How does a binder grip a surface where greasy aromatic rings lie beside charged arginines? This site on a Corynebacterium YdhG-like domain-containing protein poses that problem, since rings favor burial while charges need water or a polar partner.

The target sequence is: MAARRTPEQKVADNLAMAREKMDSWPTPYPEVARQLHEAVMAVDDGLQARLWYGGVGYARSHSDPVLLFYRVDEDLMSVGVTERSNITAEGPSQLTEAAWYLHAEQAPVTDATIEHVQAIVRRAGDDVRIP

Our starting binder is a nanobody: QVQLQESGGGTVQPGGSLKLSCSAAPEPGIRIVAMGWFRQAPGQEREFVAGIHWSLGFTYYADSVKGRFTISRDNAMNAVYLQMNSVKAEDTAVYYCAASDRPGSGESVDDYAYWGQGTQVTVSS

The predicted pose of the binder on its target:
């Protein structure tokens, strides 16, 4: 087996596999996934995409834990954050809002959907900043 | 340590079905993160087939089997199953059950620390 790839090769290989996974999803989700990828990278171009248990996950490096993910099961996309993200409970509820369903019937998804995903990315990826 | 025991292998005709089973016996203190199936045909490297994330329940599949194979689990029995439908000659291989105790992509051999002995599946007329 090849003993070592450079970090840059791992990042490129991981992205290629993630894009292939996106392309395998039923319509309209390949194009929706491309929109979401662009949206994530527009918020933080340091995040790196990879396969994550049948979906696509984003982490700060190829060896860091996934913070945000999306996956398609049948005709439904799930978008979520993991417990390794910076998201915390807000308001009086002890529950952390950490998962969303995206019911895309057509691509492209709306600007409001993109803005919502970008807000989630900012919360999941931020260093702790006390308001 | 996690002890894994496969069963259900055998000979099946093209287009037929077969169900593989794998039971897991982790030692105390070992937390299974994911379980899955890999396969190895003669002269080939071991390749990913299907997996399931234990706590989240996400299932994931190699493209070559998606739509034909279904992975499932029984939490009470610490068991995982692979339902193989519409089998093809290229599905002939030794099938290995695998378990992971650490996070990973879920599809790499290196993600899995524990392996069963394998069960032969042969697709022939």
């Amino acid at each position: 087996m090849a003993a070592r790839r450079t970090p840059e090769q791992k990042v490129a290989d991981n992205l290629a596999m993630a894009r292939e996974k996106m392309d395998s999803w039923p319509t309209p989700y390949p194009e929706v996934a491309r929109q979401l990828h662009e949206a994530v990278m527009a918020v933080d171009d340091g995040l790196q995409a990879r396969l994550w248990y049948g979906g696509v996950g984003y982490a700060r490096s190829h060896s860091d834990p996934v913070l945000l993910f999306y996956r398609v099961d049948e005709d439904l996309m799930s978008v979520g954050v993991t417990e390794r993200s910076n998201i915390t409970a807000e308001g009086p509820s002890q529950l952390t809002e950490a998962a969303w369903y995206l019911h895309a019937e057509q691509a492209p998804v709306t600007d409001a959907t993109i803005e919502h995903v970008q807000a989630i990315v900012r919360r999941a990826g931020d260093d702790v900043r006390i308001p | 340590q996690v002890q894994l025991q496969e069963s259900g292998g055998g000979t099946v005709q093209p287009g037929g079905s077969l169900k593989l089973s794998c039971s897991a016996a982790p030692e105390p203190g070992i937390r299974i993160v994911a379980m899955g199936w890999f396969r190895q045909a003669p002269g080939q490297e071991r390749e990913f087939v299907a997996g399931i994330h234990w706590s989240l329940g996400f299932t994931y599949y190699a493209d070559s089997v998606k739509g034909r194979f279904t992975i499932s689990r029984d939490n009470a029995m610490n068991a995982v199953y692979l339902q193989m439908n519409s089998v093809k000659a290229e599905d002939t291989a030794v099938y290995y059950c695998a378990a992971s105790d650490r996070p990973g992509s879920g599809e790499s051999v290196d993600d899995y620390a524990y392996w069963g002995q394998g069960t032969q599946v042969t697709v022939s007329s």

All structures here are predicted, and the binding outcomes are computed from them rather than measured. Numbering runs sequentially along each chain, without an antibody scheme. Each design is compared with its parent, the best design so far.

## Leu56 and Ser105

Leu56, in the binder's CDR2 loop, grazes target Trp52, while Ser105 in CDR3 hydrogen-bonds to target Tyr53, backbone to backbone. What do p.Leu56Phe and p.Ser105Met do together?

Predicted affinity increases, and both are carried forward. Phe56 rests against Trp52, while Met105 keeps the backbone bond and adds packing with target Met17, Arg50 and Leu51. Greater nonpolar burial probably helps, though we cannot apportion the credit.

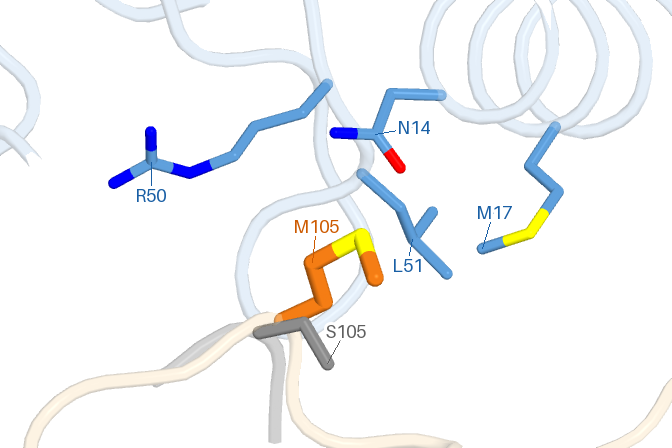
Binder p.Ser105Met, with the old side chain gray, the new one orange, and target Asn14, Met17, Arg50 and Leu51 blue. Here and below, any dashes link polar atoms that lie close in one sampled model; some don't hold up in repeat predictions, and the text doesn't count them.

## Pro103

Pro103 in CDR3 only brushes target Tyr53. What happens when p.Pro103Asp puts a charge here?

The predicted effect is strongly positive, and this design becomes the parent. Asp103 forms a salt bridge with target Arg50, hydrogen-bonds to Trp52 and the Val66 backbone, and nestles against Trp52 and Pro65. Binder Phe56 also reaches target Thr82. The carboxylate appears to find enough partners to repay the cost of leaving water.

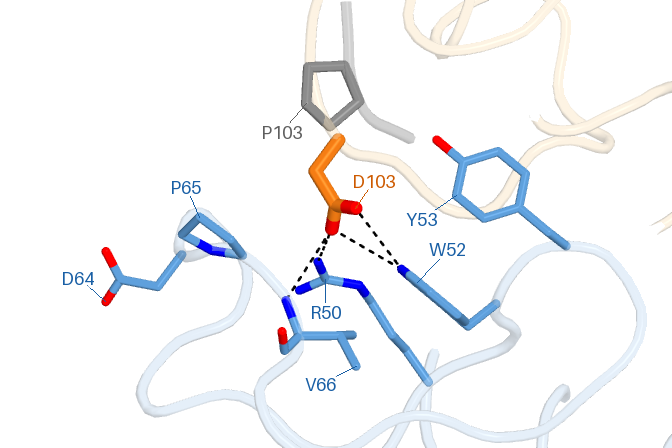
Binder p.Pro103Asp with target Arg50, Trp52, Pro65 and Val66.

## His53 and Asp103

Binder His53 in CDR2 lies against target Tyr53, and Asp103 holds its polar network. How do p.His53Phe and p.Asp103Phe fare?

The design is predicted to bind far worse, so the parent stays. No reliable binding arrangement emerges. Phenylalanine cannot replace the carboxylate's bonds, a plausible cause, although either substitution could contribute.

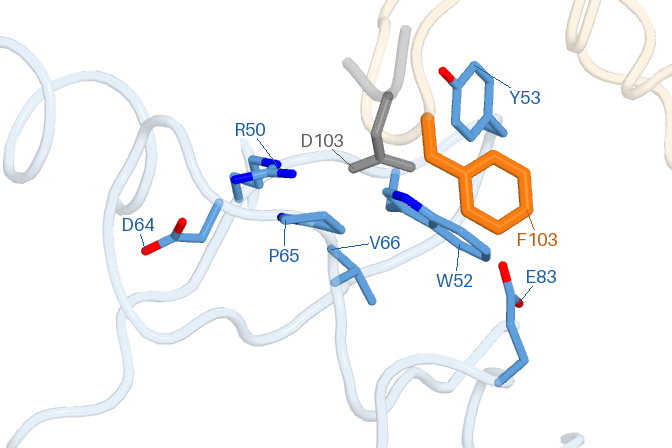
Binder p.Asp103Phe, laid onto the parent's pose, with target Arg50, Trp52 and Pro65.

## Ile30

Ile30 in CDR1 makes no lasting contact with the target. What follows from trimming it with p.Ile30Val?

Predicted affinity is essentially unchanged, and the substitution is not kept. Valine also stays clear of the target, so the missing carbon probably matters little.

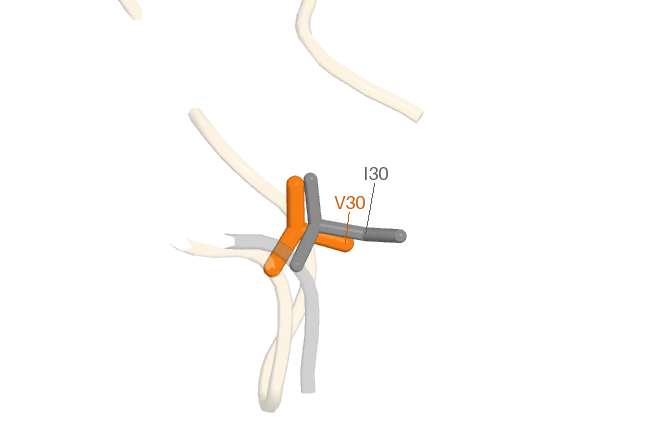
Binder p.Ile30Val, with no target residue near enough to draw.

## Thr59 and Gly106

The backbone of Thr59 in CDR2 hydrogen-bonds to target Arg71, and Gly106 in CDR3 skims target Tyr53. What would you expect from p.Thr59Ala with p.Gly106Ala?

The pair is computed to be highly unfavorable and is dropped. Ala106 now presses on Tyr53, but the Arg71 bond disappears, as do binder Asp103's salt bridge and binder Gly104's backbone bond to Tyr53. The loops seem to shift, through either substitution or both.

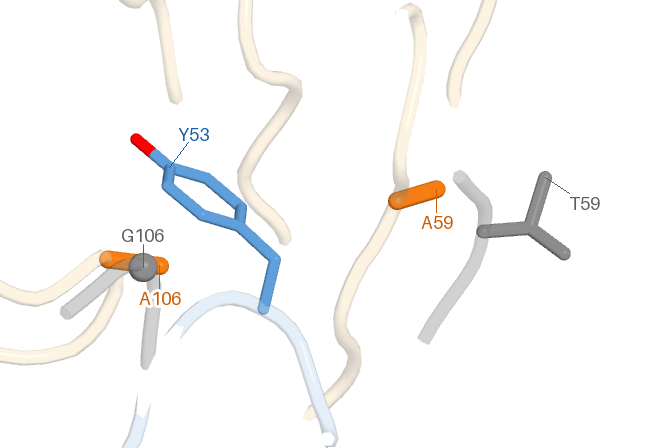
Binder p.Thr59Ala and p.Gly106Ala with target Tyr53.

## Trp54

Trp54 sits in CDR2 without consistently touching the target. Does p.Trp54Ile change anything?

The predicted effect is about neutral, and tryptophan stays. Isoleucine finds no regular partner either, suggesting that even a large residue in a binding loop can be a bystander.

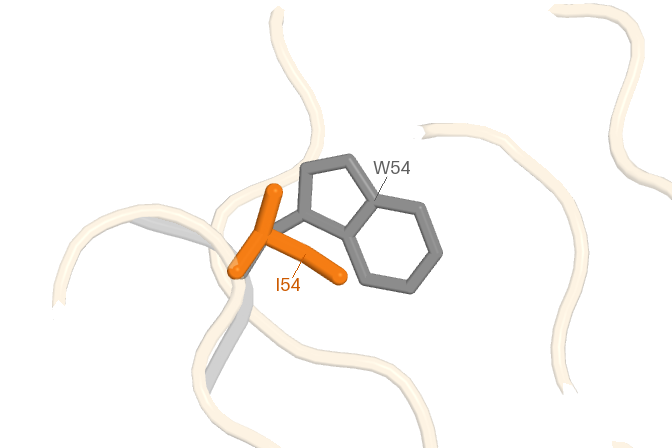
Binder p.Trp54Ile, with no target residue within drawing range.

## Thr59 and Asp103

Binder Thr59 bonds to target Arg71, and Asp103 pairs with target Arg50. What comes of p.Thr59Gly plus p.Asp103Asn?

Predicted affinity decreases sharply, and neither is kept. Gly59 merely grazes Arg71, while Asn103 only brushes target Tyr53, Pro65 and Arg84. Asparagine is aspartate's neutral look-alike, so charge may be what holds the network, but a more flexible backbone at Gly59 could also be responsible.

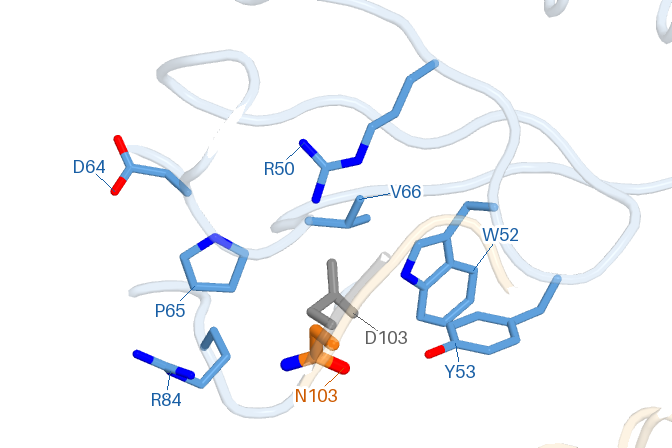
Binder p.Asp103Asn with target Arg50, Tyr53, Pro65 and Arg84.

## Phe58 and Gly104

Phe58 in CDR2 sits against target Trp52, Phe69 and Arg71, while the backbone of Gly104 in CDR3 bonds to target Tyr53. Where do p.Phe58Ser and p.Gly104Pro take us?

This design greatly underperforms the parent in silico and is set aside. It cannot be placed on the target with confidence. Serine gives up an aromatic surface and proline constrains the backbone, and either might suffice.

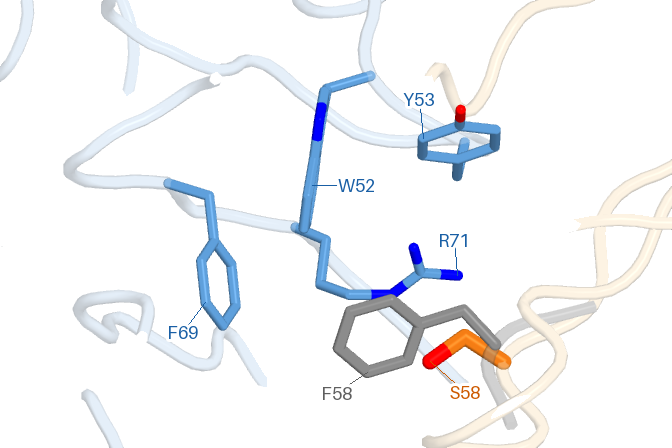
Binder p.Phe58Ser, laid onto the parent's pose, with target Trp52, Phe69 and Arg71.

## Tyr60

Tyr60 in CDR2 covers target Tyr53 and Gly54. How does an aliphatic side chain, p.Tyr60Leu, compare?

The predicted effect is strongly negative, so tyrosine remains. Leucine still meets Tyr53 but misses Gly54, and binder Gly104 loses its backbone bond. The longer, flat tyrosine probably helps seat the target loop.

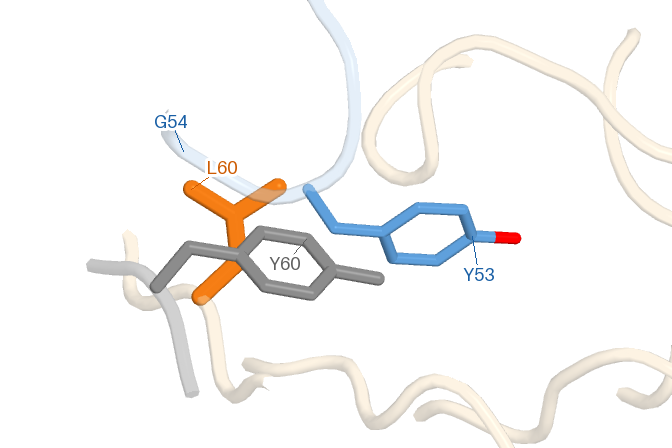
Binder p.Tyr60Leu with target Tyr53 and Gly54.

## Arg102 and Asp103

Arg102 in CDR3 lightly touches target Tyr53, while Asp103 engages target Arg50, Trp52, Pro65 and Val66. What about p.Arg102Gly with p.Asp103Tyr?

The design is predicted to bind much worse and is discarded. Its position on the target is uncertain. A bulky, neutral ring plausibly disrupts the aspartate's network, though the effect of losing arginine cannot be separated out.

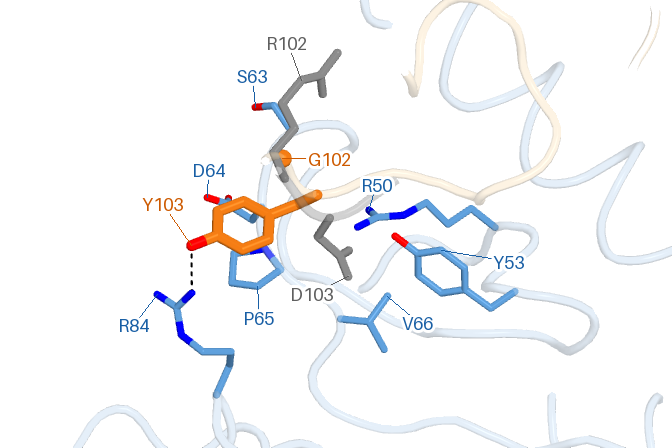
Binder p.Asp103Tyr and p.Arg102Gly with target Arg50, Tyr53 and Pro65.

## Asp103 and Gly104

Binder Asp103 pairs with target Arg50, and Gly104 bonds to target Tyr53. What if p.Asp103Glu lengthens the acid while p.Gly104Asn adds a side chain next door?

Predicted affinity decreases steeply, leaving the parent in place. Asn104 preserves the backbone bond, but Glu103 retains only the hydrogen bond to target Trp52. Reach apparently matters alongside charge, although Asn104 may share the blame.

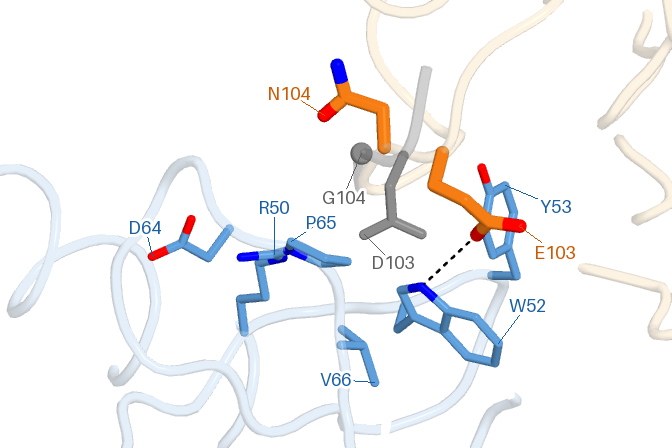
Binder p.Asp103Glu and p.Gly104Asn with target Arg50, Trp52 and Tyr53.

## Glutamate at 106

Binder Gly106 makes only glancing contact with target Tyr53. What does p.Gly106Glu do alone?

It is computed to be very unfavorable and is not retained. No dependable complex is modelled, so contacts cannot tell us why. Crowding or backbone strain is possible.

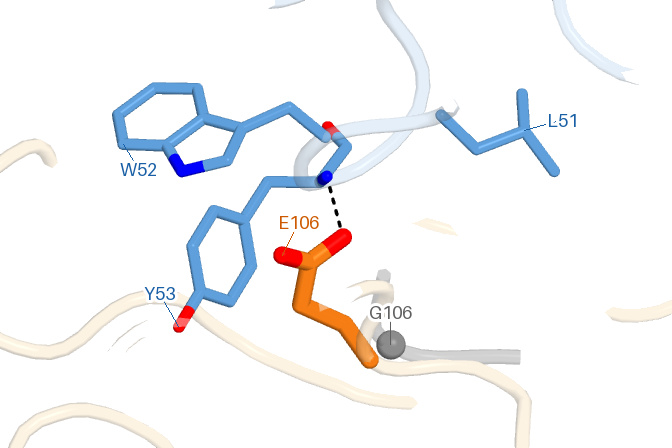
Binder p.Gly106Glu with target Leu51, Trp52 and Tyr53.

## Serine at 106

Take the same glycine, skimming target Tyr53. How does the smaller, uncharged substitution p.Gly106Ser behave?

It too underperforms in silico by a wide margin, and glycine stays. Ser106 leans on Tyr53 and hydrogen-bonds to its backbone, but binder Met105 loses its own bond there. Even a small side chain seems to disturb this loop's fit, so new contacts need not mean a gain.

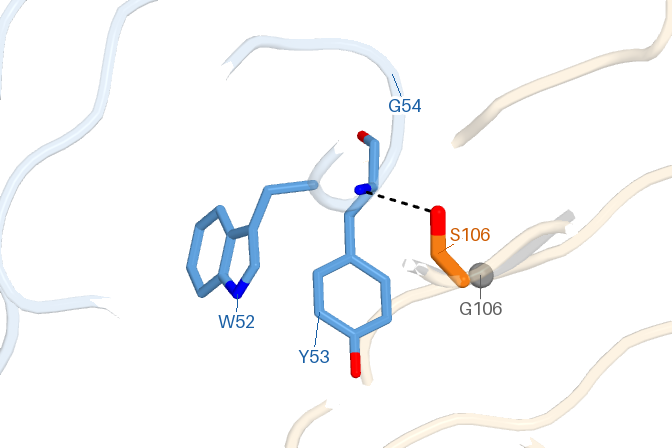
Binder p.Gly106Ser with target Trp52, Tyr53 and Gly54.

## Serine at 59, phenylalanine at 106

Binder Thr59 bonds to target Arg71 through its backbone, and Gly106 lies just beside target Tyr53. What results from p.Thr59Ser with p.Gly106Phe?

The predicted effect is large and negative, and both are rejected. No convincing binding geometry appears. The single substitutions at 106 cast suspicion on phenylalanine, without clearing Ser59.

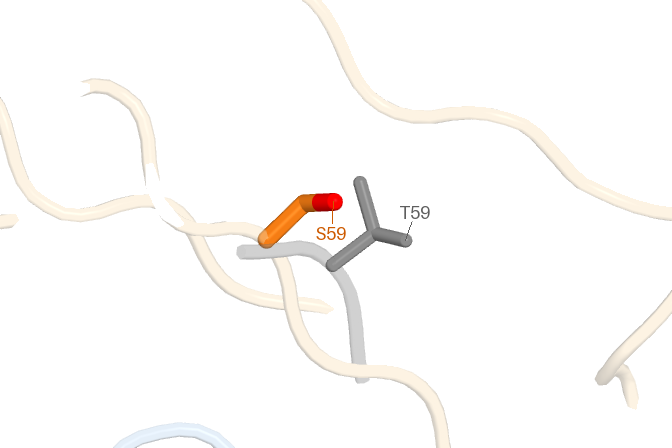
Binder p.Thr59Ser, with no target residue close enough to show.

## Ala34

Ala34 in CDR1 rests against target Tyr53. What happens when p.Ala34Gly removes its methyl group?

The design is predicted to bind worse, so alanine is kept. Gly34 scarcely reaches Tyr53, and binder Gly104 loses its backbone bond. The methyl probably supports the target ring, and contacts gained elsewhere, such as binder Tyr60 with target Lys21, do not appear to compensate.

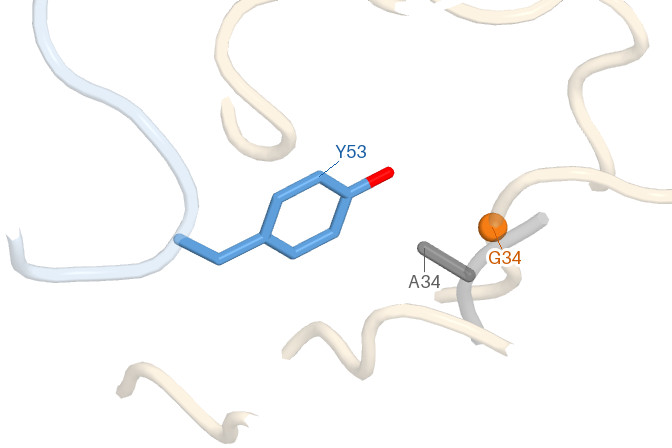
Binder p.Ala34Gly with target Tyr53.

## What does this target want?

The best design carries p.Leu56Phe, p.Pro103Asp and p.Ser105Met. It is predicted to bind far better than the start, with moderate confidence in the modelled interface.

Its sequence is: QVQLQESGGGTVQPGGSLKLSCSAAPEPGIRIVAMGWFRQAPGQEREFVAGIHWSFGFTYYADSVKGRFTISRDNAMNAVYLQMNSVKAEDTAVYYCAASDRDGMGESVDDYAYWGQGTQVTVSS

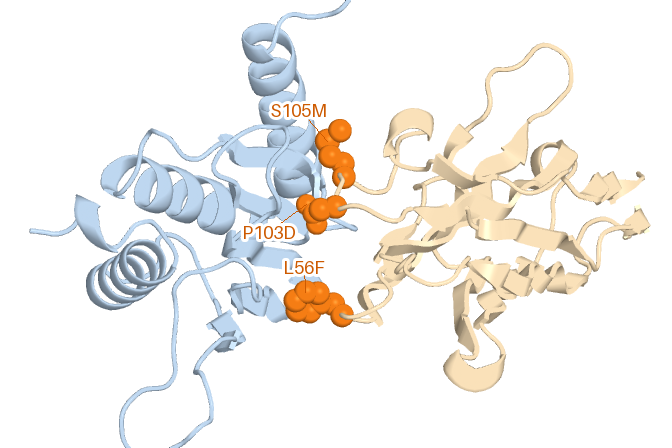
The final complex, with the target pale blue, the binder pale orange, and the side chains that differ from the start as orange spheres.

The predictions favor a short acid at binder position 103, facing target Arg50, Trp52 and the Val66 backbone. They also favor nonpolar cover nearby: Phe56 and Phe58 over target Trp52 and Phe69, and Met105 against target Met17 and Leu51, though none of these is tested alone. Target Tyr53 is best surrounded by binder Ala34, His53 and an aromatic Tyr60, with backbone bonds from Gly104 and Met105 and no side chain at 106. Binder Thr59 adds a backbone bond to target Arg71.

The predictions disfavor enlarging Gly106, shrinking Ala34 or Tyr60, and every tested combination that replaces Asp103 or Thr59. Binder positions 30 and 54 appear indifferent to the substitutions tried.